Binder design against a utrophin-like protein from the zebra shark

A tryptophan stood at one end of this binding site, ahead of a long helical surface of leucines mixed with polar side chains. The target was utrophin-like isoform X3 from Stegostoma tigrinum, possibly a single domain of it.

Target sequence: MTRIQEYNVMPTEPTLEERAQRIAKAVRKQSIEVKENWEQLKTRASNWQKQVEKALEKLQQLQKALDDLEAHVITAEGVHTDQQPVGDLLIDSLQGHIDKTTVSAITLHFTYEQM

The starting design, a 94-residue helical minibinder: SSPFLNMLFDNFDNLLSLAQAAAEAGDPKLARMAIKAMKEVHKGAKKILLAQVTGGEAVAEEVGKEAIKAVVNSKAFKELVKELKRRLRRRRSS

Structure prediction before any mutation:
Amino acid sequence: MTRIQEYNVMPTEPTLEERAQRIAKAVRKQSIEVKENWEQLKTRASNWQKQVEKALEKLQQLQKALDDLEAHVITAEGVHTDQQPVGDLLIDSLQGHIDKTTVSAITLHFTYEQM
Amino acid sequence: SSPFLNMLFDNFDNLLSLAQAAAEAGDPKLARMAIKAMKEVHKGAKKILLAQVTGGEAVAEEVGKEAIKAVVNSKAFKELVKELKRRLRRRRSS
């Protein structure tokens, strides 16, 4: 009794039930990982779709603004007169836009150079 | 979204405001130059969006590099930048 029990203390092969439980646990873990990956994929696809829709809307707005601006500039050229005394605030506003646009254009150029 | 697309949108918005301000200030030459640059920027942004729709973000990044190159090297954009720099130098001198 005692000697046989001592030799049988060594790890033994798992039973069929123990193997079945290990397989079931592995399958459950894999199922959870697949579900998590599927949810991540759905979230990324939804975010991508929203980004595309927003960008398309922006492009459409910019096209309309461009068309309206071209029409406005043509009209202003046709009625332009010597209205010098009214320009000081408009000249200051224009200079601010020149500064801001210069920065963004230079930034775009530097981004190109870093490629 | 692509950082290149966002940069082109920012540049377009600034060019739009510039063109409007120039027209209101009685400077249609600068307004027209800004409009020409806006057309190049819009074309670049459209290319990036089409690439994103058809090929995903990796394709959009590659197309984005080409779009930025096309805008920056365009005659309209180069002429606008040269004129903006010229006006900045004149302001310092006055």
């Amino acid at each position: 009794m005692t000697r046989i029990q001592e030799y049988n203390v060594m790890p033994t092969e798992p039973t069929l039930e123990e193997r079945a439980q290990r397989i079931a646990k592995a399958v459950r873990k894999q199922s959870i990982e697949v579900k998590e990956n599927w949810e991540q994929l759905k979230t990324r696809a939804s975010n991508w779709q929203k980004q595309v829709e927003k960008a398309l809307e922006k492009l459409q707005q910019l096209q309309k603004a461009l068309d309206d601006l071209e029409a406005h500039v043509i009209t202003a050229e046709g009625v332009h007169t010597d209205q010098q005394p009214v320009g000081d605030l408009l000249i200051d506003s224009l200079q601010g836009h020149i500064d801001k646009t210069t920065v963004s254009a230079i930034t775009l150029h530097f981004t190109y150079e870093q490629m | 979204s692509s950082p290149f697309l966002n940069m082109l949108f920012d540049n377009f918005d600034n060019l739009l405001s510039l063109a409007q301000a120039a027209a209101e200030a009685g400077d249609p030459k600068l307004a027209r130059m800004a409009i020409k640059a806006m057309k190049e920027v819009h074309k670049g942004a459209k290319k990036i969006l089409l690439a994103q729709v058809t090929g995903g973000e990796a394709v959009a990044e590659e197309v984005g590099k080409e779009a930025i190159k096309a805008v920056v090297n365009s005659k309209a954009f180069k002429e606008l930048v040269k004129e903006l720099k010229r006006r900045l130098r004149r302001r310092r001198s006055s």

Every structure and every change in binding described here was computed, not measured at the bench. Each step made swaps in the incumbent, the best design so far, and was compared with it.

Step 1. The swaps were M7Q/L16I. Binder M7 lay against target T107, L108 and T111, and binder L16 against A65 and L69. The pair was predicted to be harmless, but no improvement, so the incumbent stayed. Q7 kept L108 and hydrogen-bonded to T111, while I16 only grazed the target. The new bond may have offset the looser packing.

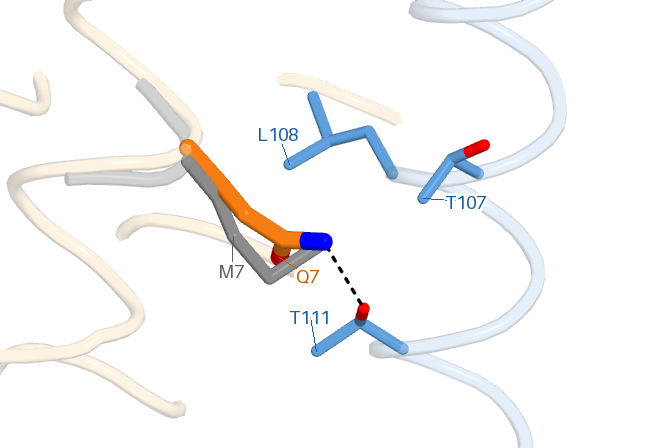
M7Q beside target T107, L108 and T111, with the old side chain gray, the new one orange and target residues blue. Only one of the repeated predictions is pictured each time, with dashes for its possible hydrogen bonds; the text goes by what most predictions agree on, which may be fewer bonds.

Step 2. Next came F12Y/L16I/K39E/L49Y. On the target, F12 touched L62, L16 touched A65 and L69, K39 met L66 and formed a salt bridge with E70, and L49 covered V52, A55, L56 and L59. The variant ranked worse. The binder shifted, and none of the new residues held a steady contact. Placing a glutamate opposite E70 was one plausible cause.

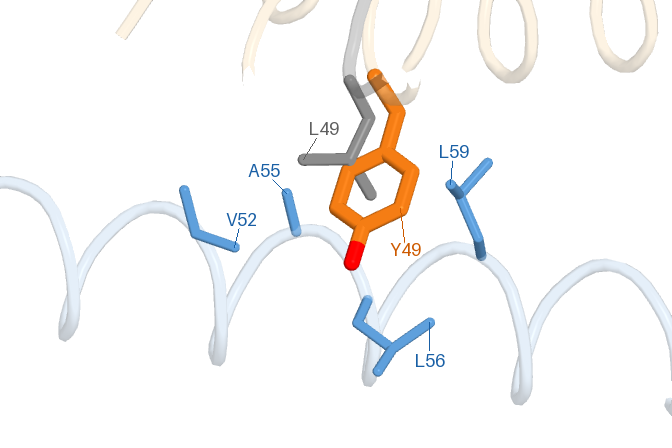
L49Y with target V52, A55, L56 and L59.

Step 3. M7F/A21S/I35V/V72A spanned three helices. M7 contacted target T107, L108 and T111; A21, L94 and H97; I35, L69, E70 and V73; and V72, L108, H109 and Y112. The predicted effect was strongly negative. No reliable binding arrangement emerged, perhaps because several hydrophobic patches were disturbed at once.

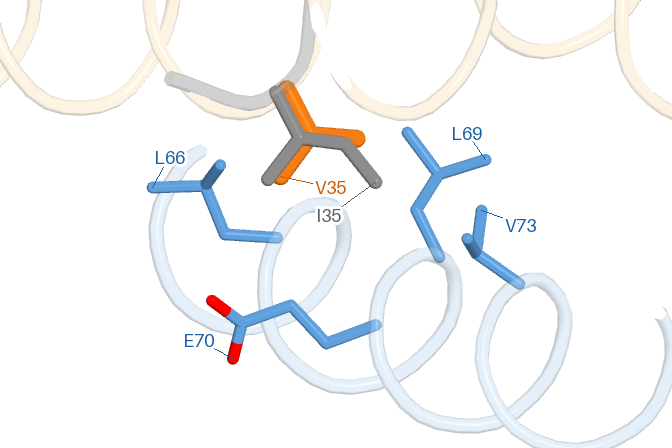
I35V with target L66, L69, E70 and V73.

Step 4. In L8S/Q20E, the binder's leucine had rested on target L108, and its glutamine had just brushed L69. This ranked far worse, and the binder could not be placed with confidence. Serine probably covered L108 poorly, though the added charge could also have mattered.

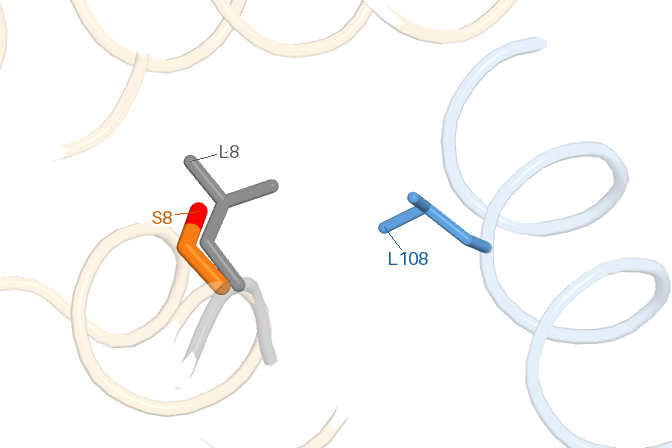
L8S with target L108.

Step 5. A31F/V72Y introduced aromatic rings. Binder A31 scarcely reached target V73, while V72 nestled against L108, H109 and Y112. The swaps were predicted to be harmful. The binder's placement became uncertain, possibly because one or both rings lacked room.

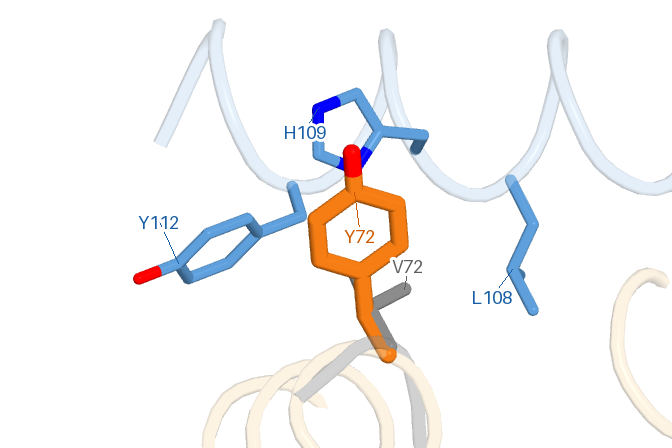
V72Y, laid onto the earlier design's pose, with target L108, H109 and Y112.

Step 6. S17G/P28F replaced a serine lying against target H97 and a proline touching E77. The predicted effect was positive, and this became the incumbent. G17 nearly let go of H97, but F28 spread across A76, E77 and H80. Binder F12 also reached L66, and A31 settled on V73. The ring's broader coverage was the likelier benefit, although neither swap was tested alone.

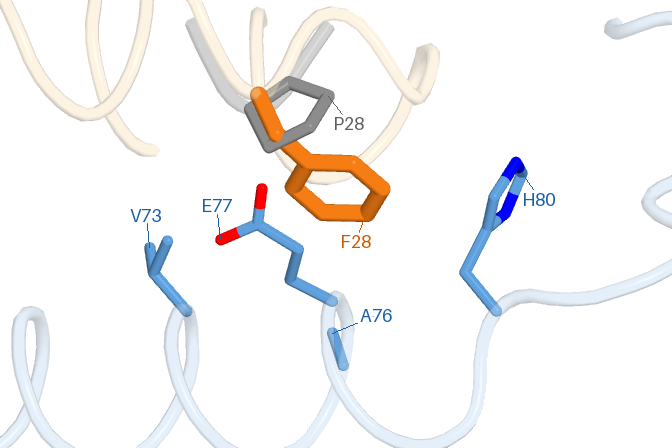
P28F with target V73, A76, E77 and H80.

Step 7. The swaps were L16H/A45L/K46R/R91A. Binder L16 touched target A65 and L69, A45 grazed L59, K46 leaned on L59, and R91 met Q95 and paired with D99. The variant ranked better and took over as incumbent. H16 kept L69, R46 kept L59, and L45 reached L62. Binder L49 and L50 packed against L59, and V53 made a backbone hydrogen bond to W48. Better burial of the target's leucines may have outweighed the lost salt bridges to D99 and, from binder D13, to K58.

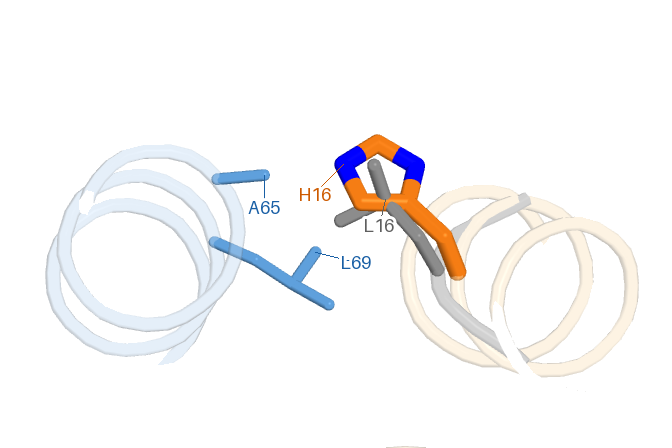
L16H with target A65 and L69.

Step 8. E24K/L49F altered a glutamate on the fringe of target H72 and L90, and a leucine touching L59. It was predicted to be harmful. K24 remained peripheral, and F49 extended to A55 and K58, but binder L50 lost L59. The ring may have displaced its neighbor, or the charge reversal may have been costly.

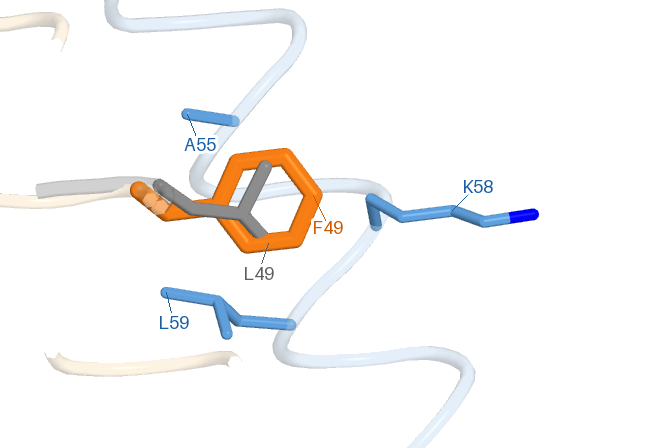
L49F with target A55, K58 and L59.

Step 9. Before F28M/H42Y, binder F28 covered target A76, E77 and H80, and H42 lay on L62 and L66. The pair ranked far worse. The binder docked differently, with M28 over at Y112 and M115, and Y42 skimming I98 and T102. One or both original residues apparently helped set its orientation.

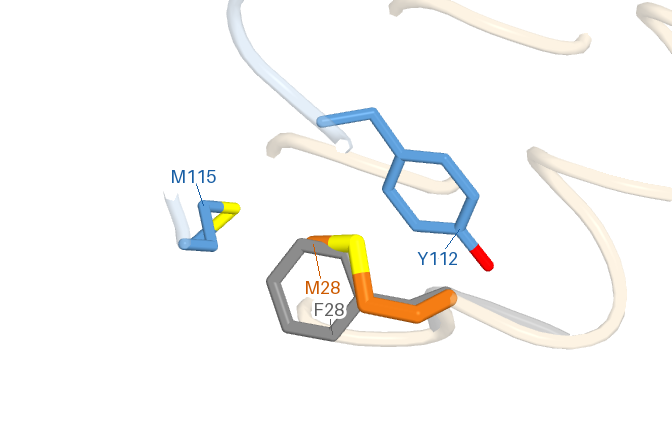
F28M with target Y112 and M115, the earlier binder laid onto the variant's pose.

Step 10. A31L/V81A enlarged an alanine touching target V73 and trimmed a valine that hardly met A105. The predicted effect was strongly negative. L31 still touched V73, while A81 had no stable partner. These contacts did not explain so large a drop; disturbed packing within the binder was one possibility.

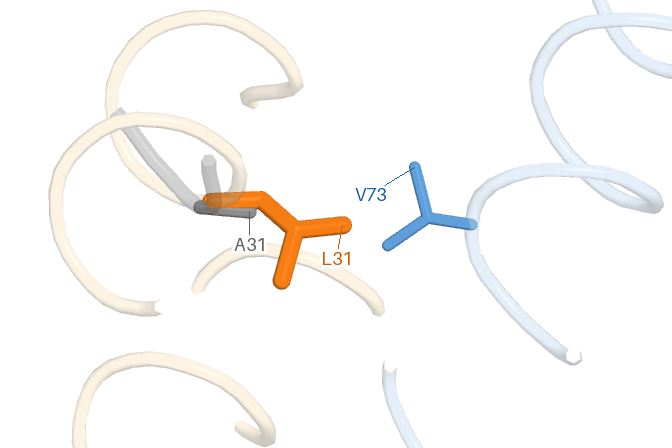
A31L with target V73.

Step 11. Then came K39L/V53I/I68N/N73V. K39 engaged target L66 and E70; V53 bonded to W48 and touched Q51 and V52; I68 covered L108, Y112 and M115; and N73 brushed Y112. The set ranked worse. I53 packed against W48, V52 and A55, and V73 of the binder stayed marginal. L39 could not pair with E70, and N68 retained only L108, both plausible costs.

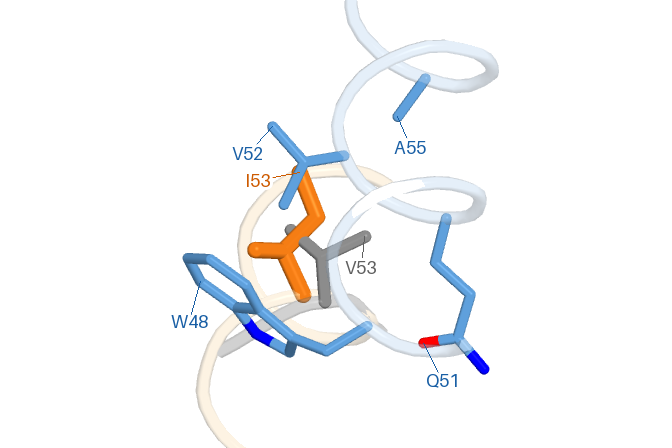
V53I with target W48, Q51, V52 and A55.

Step 12. H16L/G17D/F28P/I35V acted where H16 touched target L69, G17 grazed H97, F28 covered A76, E77 and H80, and I35 met L69, E70 and V73. These swaps were predicted to be harmful. D17 gained H97, but L16 made only glancing contact, P28 kept just E77, and V35 lost V73. Thinner coverage of this target helix probably contributed.

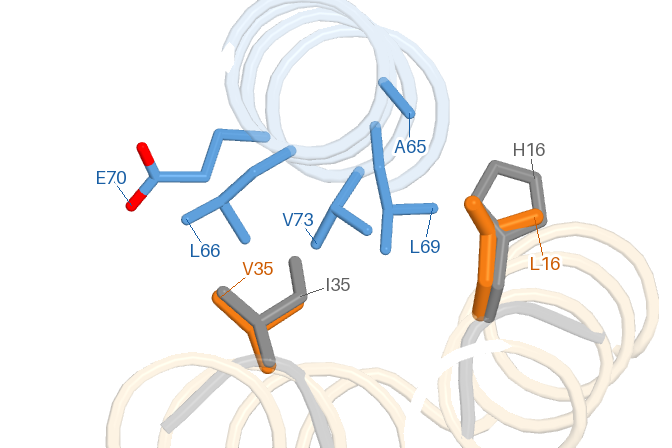
I35V and H16L with target A65, L66, L69, E70 and V73.

Step 13. N11S/N14Q changed two binder asparagines. N11 hydrogen-bonded to target S104 and to the backbone of S104 and A105. N14 bonded to S104 and T101 and lay against K100. The predicted effect was negative. S11 lost its bonds, and Q14 kept only the one to S104. Asparagine's length seemed to suit this network, with serine too short and glutamine perhaps too long.

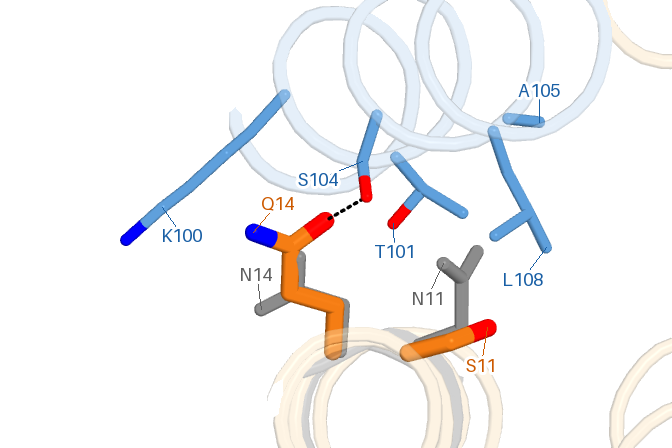
N14Q and N11S with target K100, T101, S104, A105 and L108.

Step 14. H16L/V53I revisited the histidine on target L69 and the valine beside W48, Q51 and V52. It ranked worse. L16 held L69, and I53 kept the backbone bond while packing on W48, V52 and A55. However, binder L45 lost L62 and L50 lost L59. That last loss also accompanied V53I in step 11, suggesting that isoleucine nudged the helix away.

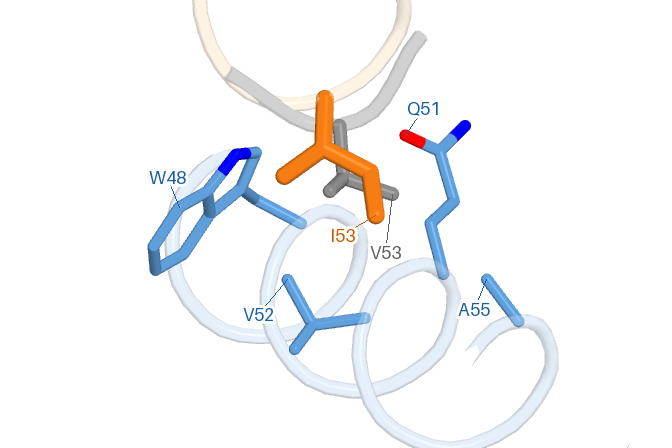
V53I with target W48, Q51, V52 and A55.

Step 15. In N14F/L84K, the asparagine had bonded to target T101 and S104, and the leucine had rested on I98, T101 and T102. The pair was predicted to be very harmful. F14 lay against K100, T101 and S104 without hydrogen bonds, and binder N11 lost its bonds to the target backbone. K84 brought charge against I98. Either the broken network or that mismatch could have been responsible.

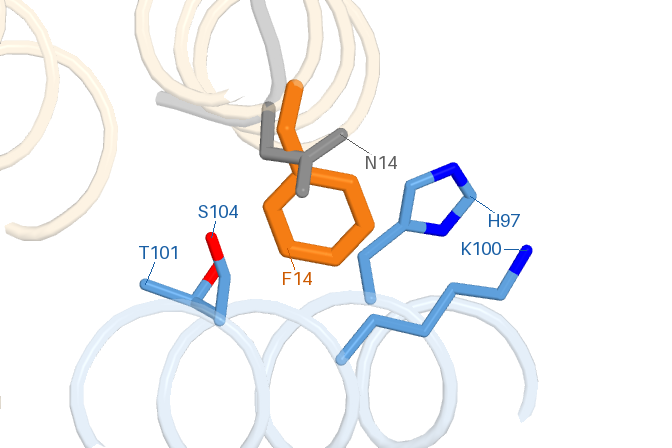
N14F with target H97, K100, T101 and S104.

Step 16. The swaps were F12I/H16Q/D27N/A31M. F12 spanned target L62, A65 and L66, H16 touched L69, D27 skimmed L94, and A31 met V73. The variant ranked far worse, with no dependable docking arrangement. Losing the aromatic ring or crowding position 31 may have been to blame.

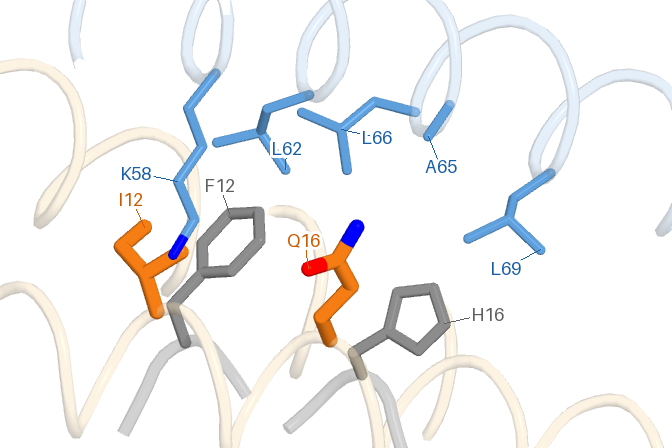
F12I and H16Q with target K58, L62, A65, L66 and L69.

The best design was that of step 7, carrying S17G/P28F and L16H/A45L/K46R/R91A. It ranked far better than the start, with a confidently predicted interface.

Final sequence: SSPFLNMLFDNFDNLHGLAQAAAEAGDFKLARMAIKAMKEVHKGLRKILLAQVTGGEAVAEEVGKEAIKAVVNSKAFKELVKELKRRLRRARSS

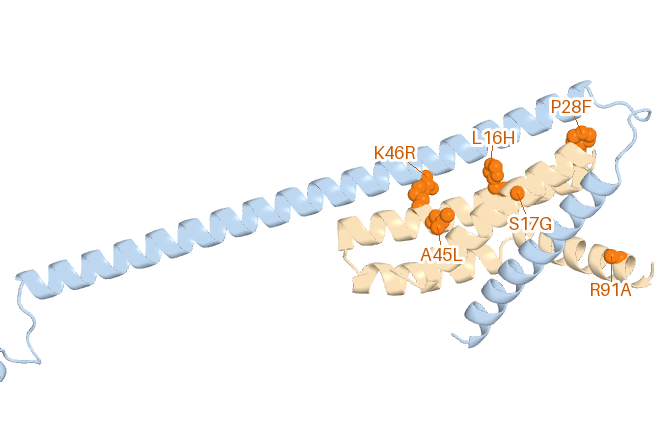
The final complex, with the target pale blue, the binder pale orange and side chains differing from the start as orange spheres.

What did this target want? Because swaps always came in groups, preferences at single positions remained inferences. The predictions favored hydrophobic cover along its helices: binder F12, L45, L49 and L50 over target L59 to L66, I35 on L69 and V73, and an aromatic ring at 28 against A76 to H80. They also favored binder L8, I68 and V72 around target L108 and Y112, and L84 on I98. Among polar contacts, they favored asparagines at 11 and 14 facing target S104, histidines at 16 and 42, and a positive charge at 39 opposite E70. The bridge to D99 appeared dispensable.

The predictions disfavored variants that enlarged binder A31, put aromatics at 49 or isoleucine at 53, disturbed the asparagine pair, or placed polar side chains at 8, 68 or 84.